# Fitting a nanobody to a cupin domain

A protein surface that mixes greasy and charged side chains poses a chemical problem: a binder must cover the greasy ones without burying charges unpaired. Here that surface spans strands and loops of a bacterial cupin type-2 domain-containing protein, and the binder is a nanobody. Every structure and outcome below is computed; none is measured.

Target sequence: MIADDFLKLDEADEAARLQASDNLFHVLFKRDDFSMELFAPRGTDTQTPHTQDEVYVISSGQSQFLRGDQVVSVRAGDALFVPAGMVHRFFDFSDDFRTWVIFFGPEGGCK

Starting nanobody: EVQLVESGGGVVQPGGSLRLSCVASRIDLKDRIMAWYRQTPGNQRDWLATITGVGPASYADSVKGRFTVSRDNAKNTVYLQMNSLRPEDTALYYCRDLDGDYWGQGTLVTVSS

Predicted structure:
């Protein structure tokens, strides 16, 4: 079901599969403490802080992004880092908003 | 049945201050990310400020240093303290629960001499 190897993840194909589903995200790759998802929120982003460090790489659209006490605007091509345990949210995102999500490292984050 | 009710709007002179309140019913605001927005006729709602469940707050550049968001979980209420008000701050002000995407009906603030 979830791949533990790949040469290429095709963003356009995976976005189409995600859009055709009822899911907001698909886990596309998982290997030990590393995983990769495509995320396309609808309505509200209600996520809770994650136990691993994570990187977002915006693939489509635009959004506001909250991390702790900071808010920034992001668009396709931008990258975001979120330390493990930190409160974060996408909000006021465009209808076509999508992002890669990469989780990595130990619970509680890298040192 | 969830309701957010803003209050505290009114008419104030430039340079004045107002404190807006947002009281929630049928939802516990504890741990929720809450936000304030404002809207002028014919325009989209503009984000102003966000406060997380644990207390950190963020502000749009246009209001940074003049507006302060706070919360009182015991009263199930979020506040927006607005200082140094300008005519450009005239708008309908909304409270929003970012987690549940609930909005209040708004409270009107008019800054006019």
């Amino acid at each position: 079901m979830i791949a533990d190897d790949f040469l290429k993840l095709d963003e356009a194909d995976e976005a189409a599969r995600l859009q055709a589903s009822d899911n907001l995200f698909h886990v596309l790759f998982k290997r030990d403490d590393f995983s990769m998802e495509l995320f396309a929120p609808r309505g509200t982003d209600t996520q809770t802080p994650h136990t691993q460090d994570e990187v977002y790489v915006i693939s489509s659209g635009q959004s506001q992004f909250l991390r702790g006490d900071q808010v920034v605007s992001v668009r396709a091509g931008d990258a975001l880092f979120v330390p493990a345990g930190m409160v974060h949210r996408f909000f006021d995102f465009s209808d076509d908003f999508r992002t890669w999500v990469i989780f990595f490292g130990p619970e509680g984050g890298c040192k | 049945e969830v309701q957010l009710v803003e209050s505290g709007g009114g008419v104030v002179q430039p340079g004045g201050s107002l404190r807006l309140s947002c009281v929630a019913s049928r939802i516990d605001l504890k741990d929720r990310i809450m936000a304030w927005y404002r809207q002028t006729p014919g325009n989209q709602r503009d984000w102003l400020a966000t406060i997380t469940g644990v207390g950190p707050a963020s502000y749009a550049d246009s209001v940074k240093g003049r507006f302060t968001v706070s919360r009182d979980n015991a009263k199930n209420t979020v506040y927006l303290q607005m200082n140094s008000l300008r005519p450009e701050d005239t708008a309908l002000y909304y409270c929003r629960d970012l987690d549940g995407d609930y909005w209040g009906q708004g409270t009107l603030v008019t800054v006019s001499s």

Residues are numbered sequentially along each chain, without an antibody scheme. Each variant changes the nanobody and is compared with the parent sequence, meaning the best design so far. The starting design has no reliable modelled position on the target, so its contacts are unknown.

## Across the three CDR loops

Q: Is p.Asp101Tyr, in CDR3, predicted to be neutral for binding?

A: No, it is predicted to be detrimental. With neither design reliably placed, contacts cannot explain why.

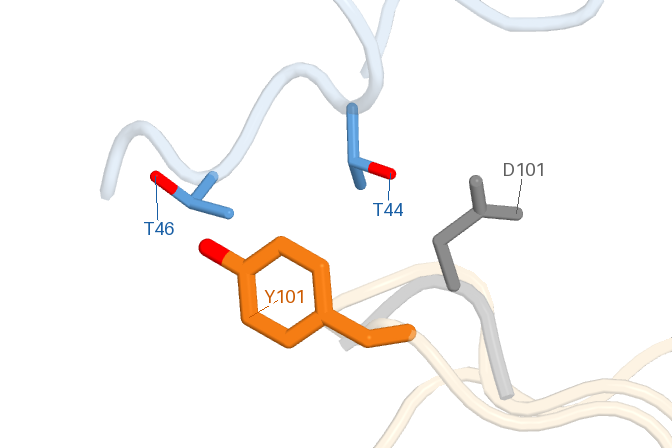
The p.Asp101Tyr change near target Thr44 and Thr46, with the old side chain gray, the new one orange and target residues blue. Dashes in these pictures mark polar contacts in a single prediction; only those that persist from model to model count as bonds in the text.

Q: Does p.Pro56Leu/p.Arg96Asn, in CDR2 and CDR3, make a weaker predicted binder?

A: Yes, a weaker one. The binding position stays uncertain, and neither change can be blamed individually.

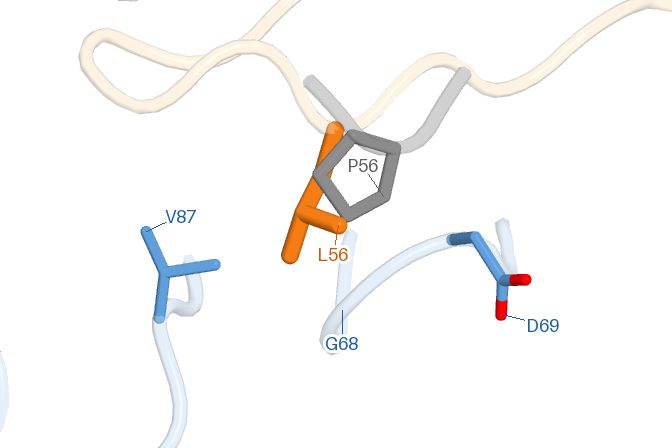
The p.Pro56Leu change with target Gly68, Asp69 and Val87.

Q: Would p.Met34Asn/p.Pro56Thr, in CDR1 and CDR2, be a predicted gain or loss?

A: Neither, so the parent sequence stays. Thr56 rests against the target's Asp69, while Asn34 finds no consistent partner.

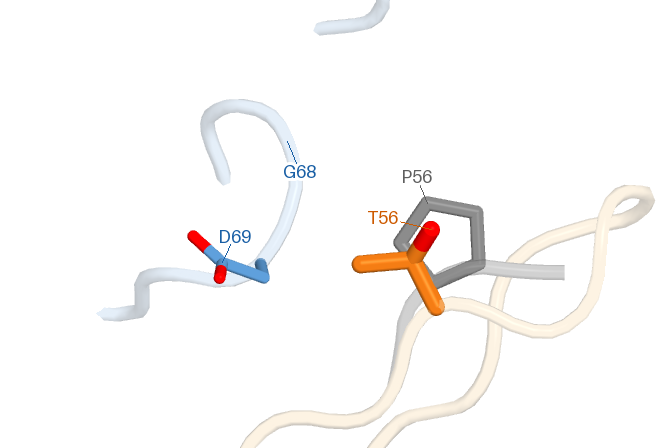
The p.Pro56Thr change with target Gly68 and Asp69.

Q: Is it true that p.Ser58Ala, in CDR2, would leave predicted binding unaffected?

A: No, predicted binding rises, and the change is kept. Ala58 sits against the target's Asp69, Gln70 and Val71. Removing the hydroxyl probably makes this small side chain easier to bury.

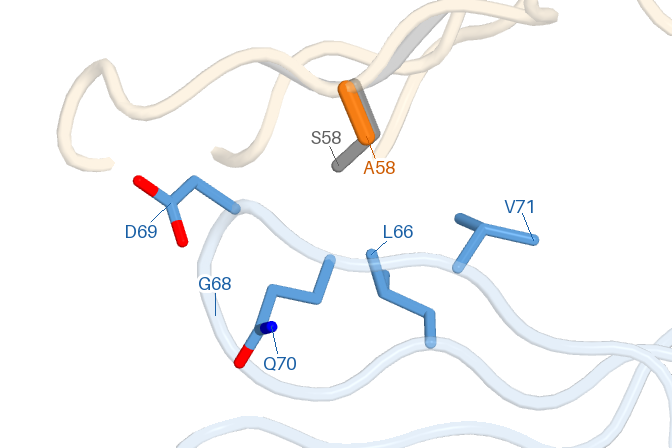
The p.Ser58Ala change with target Leu66, Gly68, Asp69, Gln70 and Val71.

Q: CDR1's Ile33 touches the target's Leu66 and Arg89. Is p.Ile33Trp neutral in the model?

A: No, it is predicted to be beneficial and joins the parent sequence. Trp33 keeps both partners and adds Val87 and His88, suggesting that its broad ring covers this patch more fully. Elsewhere, the binder's Thr52 and Ala58 reach Leu66, and Pro56 reaches Gly68. Ala58 leaves Gln70 and Val71, and the binder's Leu98 leaves Phe91.

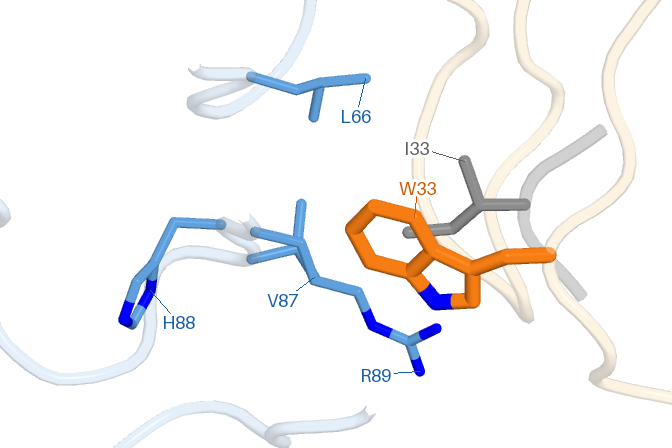
The p.Ile33Trp change with target Leu66, Val87, His88 and Arg89.

## The faces around target Leu66 and Arg89

Q: CDR2's Thr52 touches the target's Leu66. CDR3's Asp99 forms a salt bridge with target Arg89 and a backbone hydrogen bond to Thr44. Does p.Thr52Trp/p.Asp99Ser weaken predicted binding?

A: Yes, greatly, and the binder can no longer be reliably placed. Crowding at 52 or the missing charge at 99 could be responsible.

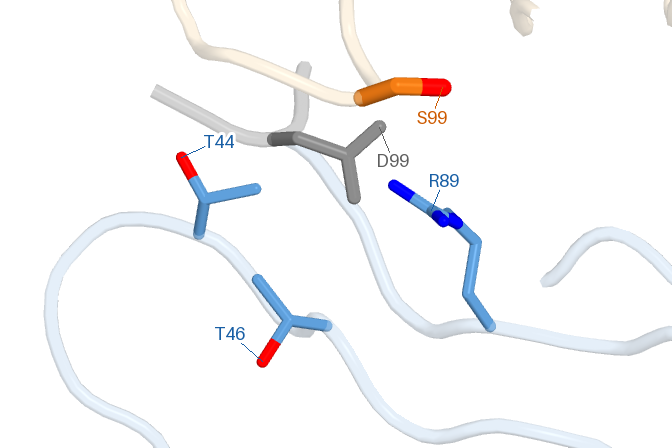
The p.Asp99Ser change with target Thr44, Thr46 and Arg89.

Q: CDR2's Pro56 lies against the target's Gly68 and Asp69. Would p.Pro56Tyr be a gain or a loss for predicted binding?

A: Neither, and proline stays. Tyr56 keeps Gly68 and trades Asp69 for Val87, apparently an even exchange.

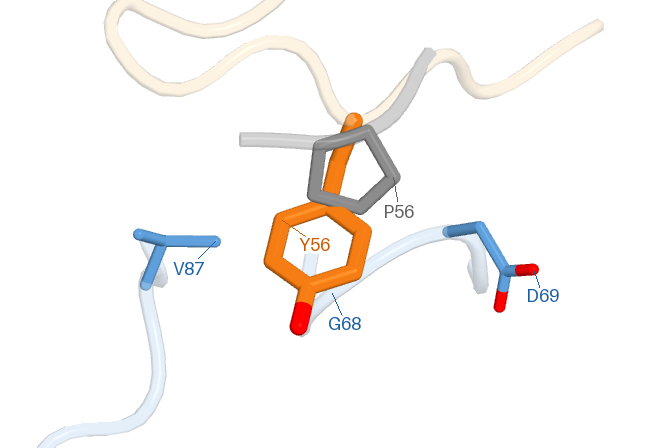
The p.Pro56Tyr change with target Gly68, Asp69 and Val87.

Q: CDR3's Leu98 makes a backbone hydrogen bond to the target's Thr44. Would p.Leu98Phe leave modelled binding unaffected?

A: No, modelled binding drops. Phe98 meets the target's Phe91, but the hydrogen bond disappears and the binder's Thr52 loses Leu66. Accommodating the ring may shift the whole binder.

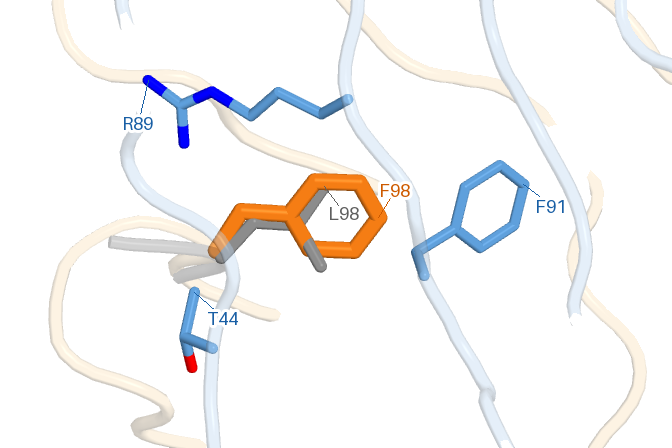
The p.Leu98Phe change with target Thr44, Arg89 and Phe91.

Q: Trp33 covers the target's Leu66, Val87, His88 and Arg89. Is p.Trp33Thr predicted to be neutral?

A: No, it is predicted to be highly detrimental, leaving no dependable binding position. Threonine is probably too small to span the patch, consistent with tryptophan outperforming isoleucine.

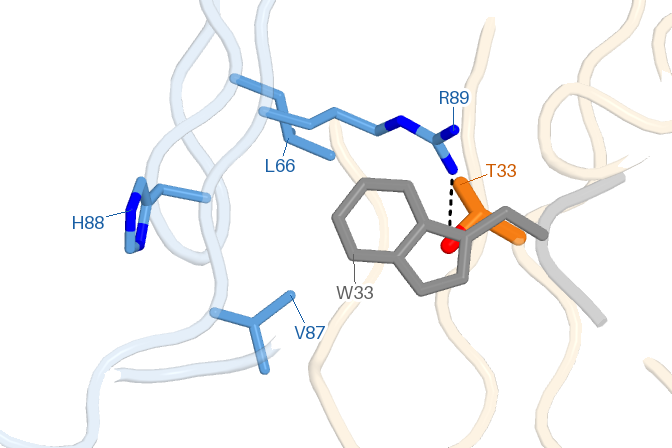
The p.Trp33Thr change with target Leu66, Val87, His88 and Arg89.

Q: Asp99 pairs with the target's Arg89 and bonds through the backbone to Thr44. Does p.Asp99Met make a weaker predicted binder?

A: Yes, a much weaker one, with no settled placement. This change isolates position 99 and suggests that the charge pair matters, since methionine cannot balance arginine's positive charge.

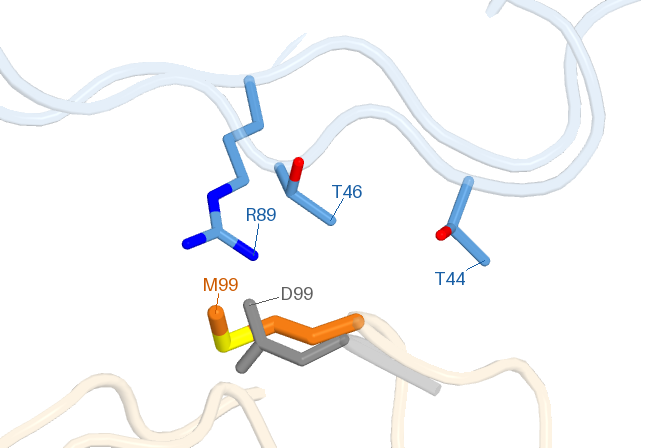
The p.Asp99Met variant laid onto the earlier design's pose, with target Thr44, Thr46 and Arg89.

Q: Pro56 touches the target's Gly68 and Asp69, while Asp99 holds Arg89 and Thr44. Is p.Pro56Thr/p.Asp99Leu a predicted gain or loss?

A: A large loss, again without a reliable placement. Removing the aspartate is the likelier cause, given the methionine result, though Thr56 may contribute.

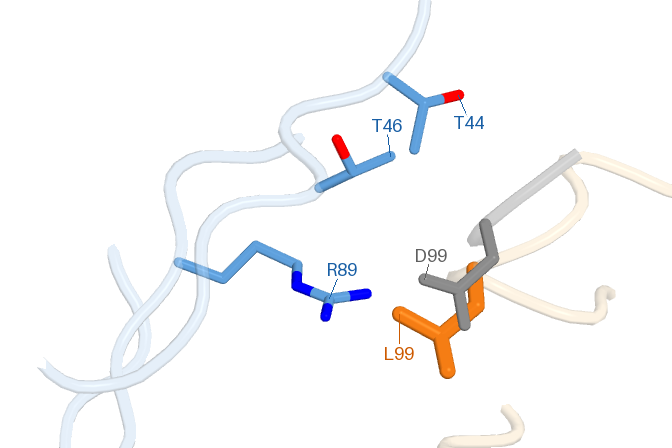
The p.Asp99Leu change with target Thr44, Thr46 and Arg89.

## CDR2 and the loops around it

Q: CDR2's Val54 has no consistent contact with the target. Is it true that p.Val54Glu would leave predicted binding unaffected?

A: No, predicted binding rises, and the change is carried forward. Glu54 reaches the target's Val87, while the binder's Pro56 loosens from Gly68. No salt bridge appears, so the benefit may come from the longer side chain's reach.

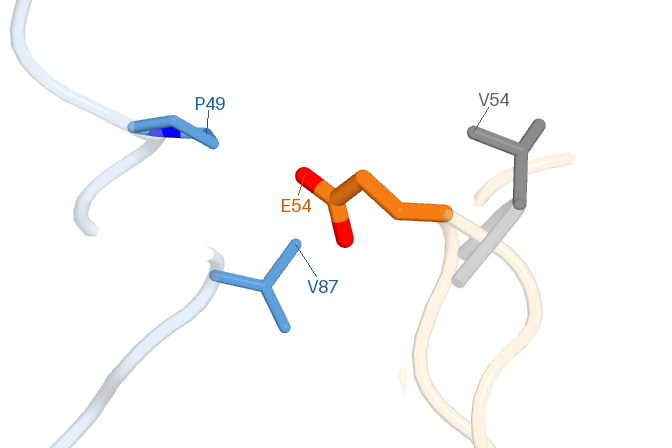
The p.Val54Glu change with target Pro49 and Val87.

Q: Leu98 still has its backbone bond to the target's Thr44. With Glu54 in place, is p.Leu98Phe neutral in the model?

A: No, it is again predicted to be detrimental. Phe98 trades that bond for contact with the target's Phe91, and the binder's Thr52 leaves Leu66. Pro56 regains Gly68 and Asp99 gains a backbone bond to Thr44, but these apparently do not compensate.

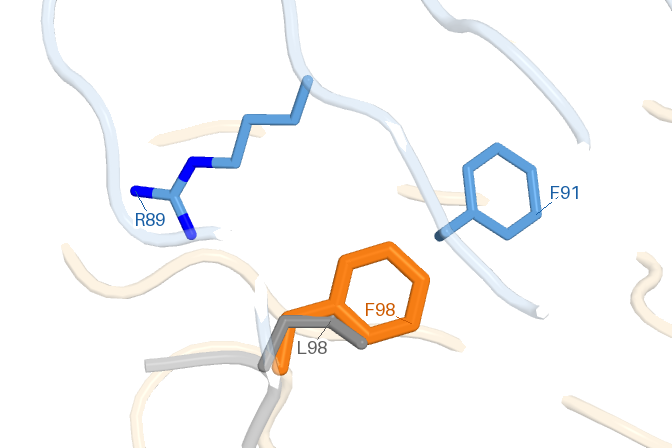
The p.Leu98Phe change with target Arg89 and Phe91.

Q: CDR1's Asp28 has no regular target contact, and Pro56 only grazes the target's Gly68. Does p.Asp28Thr/p.Pro56Tyr weaken predicted binding?

A: No, it strengthens predicted binding, and both changes are kept. Tyr56 lies against the target's Gly68 and Val87, while Thr28 has no steady partner. Tyrosine alone was neutral earlier, so the gain could reflect its new neighbor Glu54, an indirect effect of Thr28, or both.

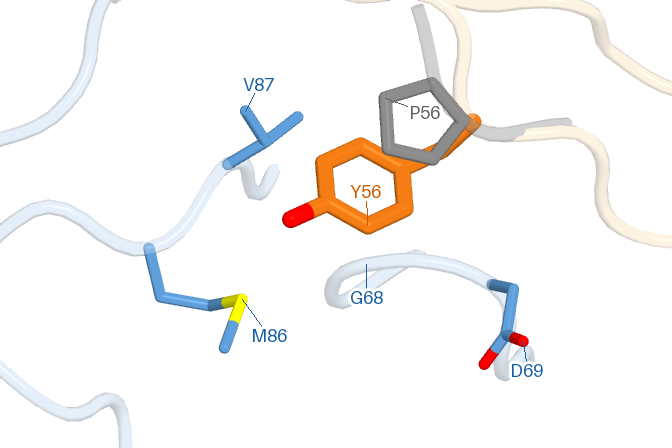
The p.Pro56Tyr change with target Gly68, Asp69, Met86 and Val87.

## CDR3 beside target Thr44

Q: Asp101 rests against the target's Thr44. Would p.Asp101Gly be a predicted gain or loss?

A: A loss. Gly101 only brushes Thr44, and the binder's Leu98 loses its backbone bond to that residue. Glycine's flexibility may loosen the loop.

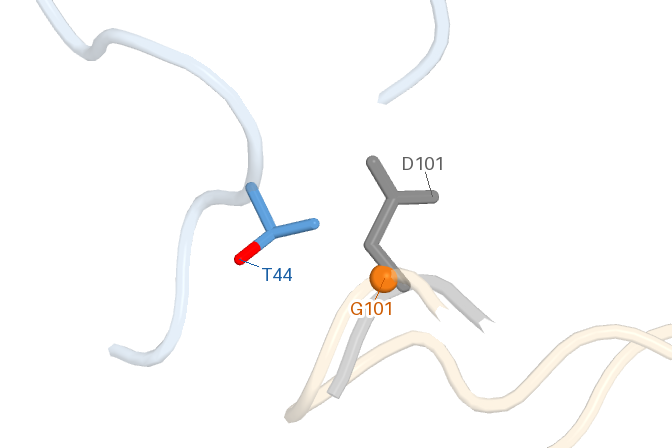
The p.Asp101Gly change with target Thr44.

Q: Would p.Asp101Leu, replacing the same neighbor of target Thr44, leave predicted binding unaffected?

A: No, predicted binding drops sharply. Leu101 contacts the target's Gly43 instead, and the binder's Trp33 loses His88. With tyrosine, glycine and leucine all faring worse, this position seems to prefer a short polar or acidic side chain.

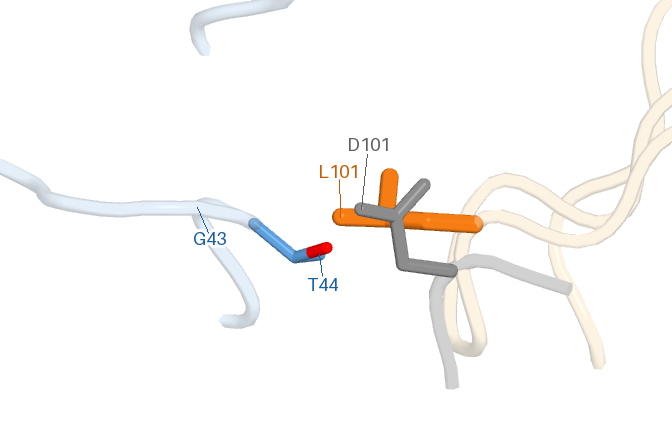
The p.Asp101Leu change with target Gly43 and Thr44.

## CDR2 beside target Leu66 and Asp69

Q: Ala58 touches the target's Leu66 and Asp69. Is p.Ala58Ser, restoring the starting residue, predicted to be neutral?

A: No, it is predicted to be very detrimental. Ser58 keeps Asp69 but loses Leu66, and the binder's Leu98 loses its backbone bond to Thr44. A hydroxyl probably suits the greasy leucine poorly.

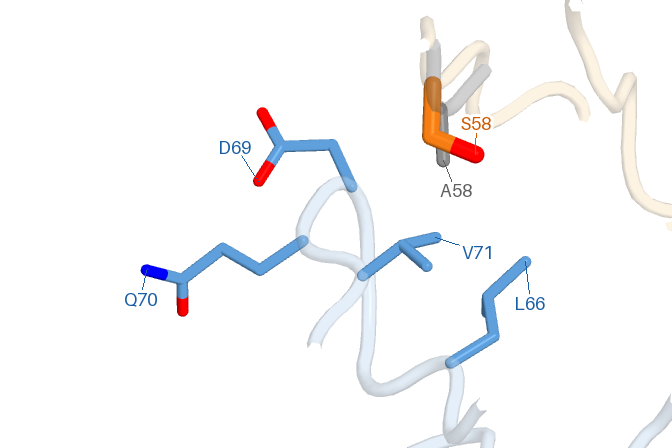
The p.Ala58Ser change with target Leu66, Asp69, Gln70 and Val71.

Q: Does p.Ala58His, at that same contact with target Leu66 and Asp69, make a weaker predicted binder?

A: Yes, far weaker, and the model no longer places it reliably. Histidine is probably too bulky and polar for this space.

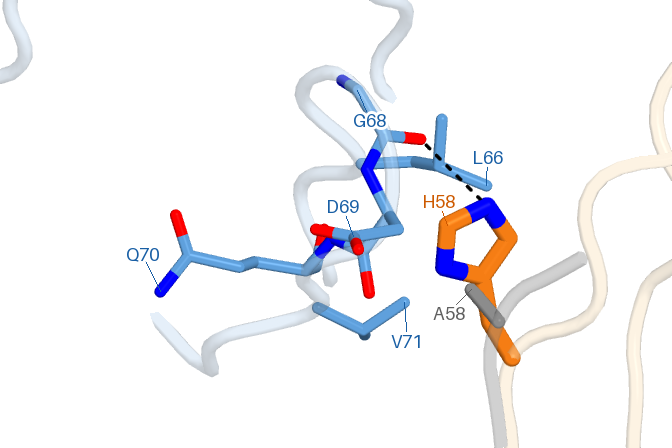
The p.Ala58His change with target Leu66, Gly68, Asp69, Gln70 and Val71.

## What this target wants

The best design carries p.Asp28Thr/p.Ile33Trp/p.Val54Glu/p.Pro56Tyr/p.Ser58Ala. It is predicted to bind far better than the start, though its modelled interface is only moderately confident.

Final nanobody: EVQLVESGGGVVQPGGSLRLSCVASRITLKDRWMAWYRQTPGNQRDWLATITGEGYAAYADSVKGRFTVSRDNAKNTVYLQMNSLRPEDTALYYCRDLDGDYWGQGTLVTVSS

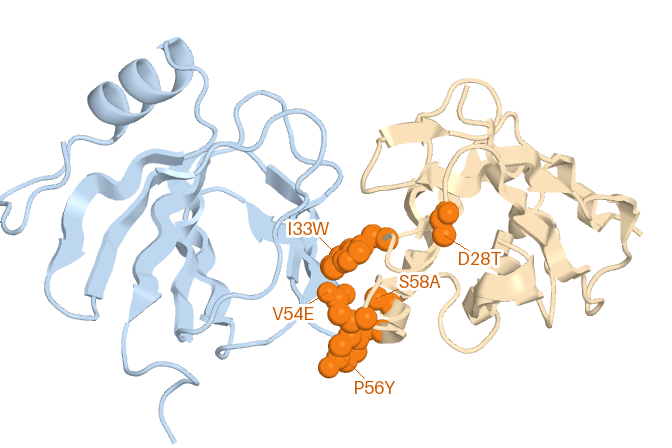
The whole final complex, with the target pale blue, the binder pale orange and side chains that differ from the start as orange spheres.

The predictions favor covering the target's Leu66 and Val87, with a large aromatic side chain at binder position 33 and a small nonpolar one at 58. The binder's Thr50, Thr52, Glu54 and Tyr56 complete this cover. In CDR3, they favor an acid at 99 to pair with target Arg89, and Leu98 and Asp101 against target Thr44.

The binder's Arg96 also forms a salt bridge with target Asp92, which framework Tyr37 hydrogen-bonds, while framework Trp47 lies against target Val71 and Phe91. None of these three binder residues is tested alone.

The predictions argue against shrinking the binder's Trp33, putting polar or bulky groups at 58, replacing either CDR3 aspartate at 99 or 101, and reaching for target Phe91 with a ring at 98.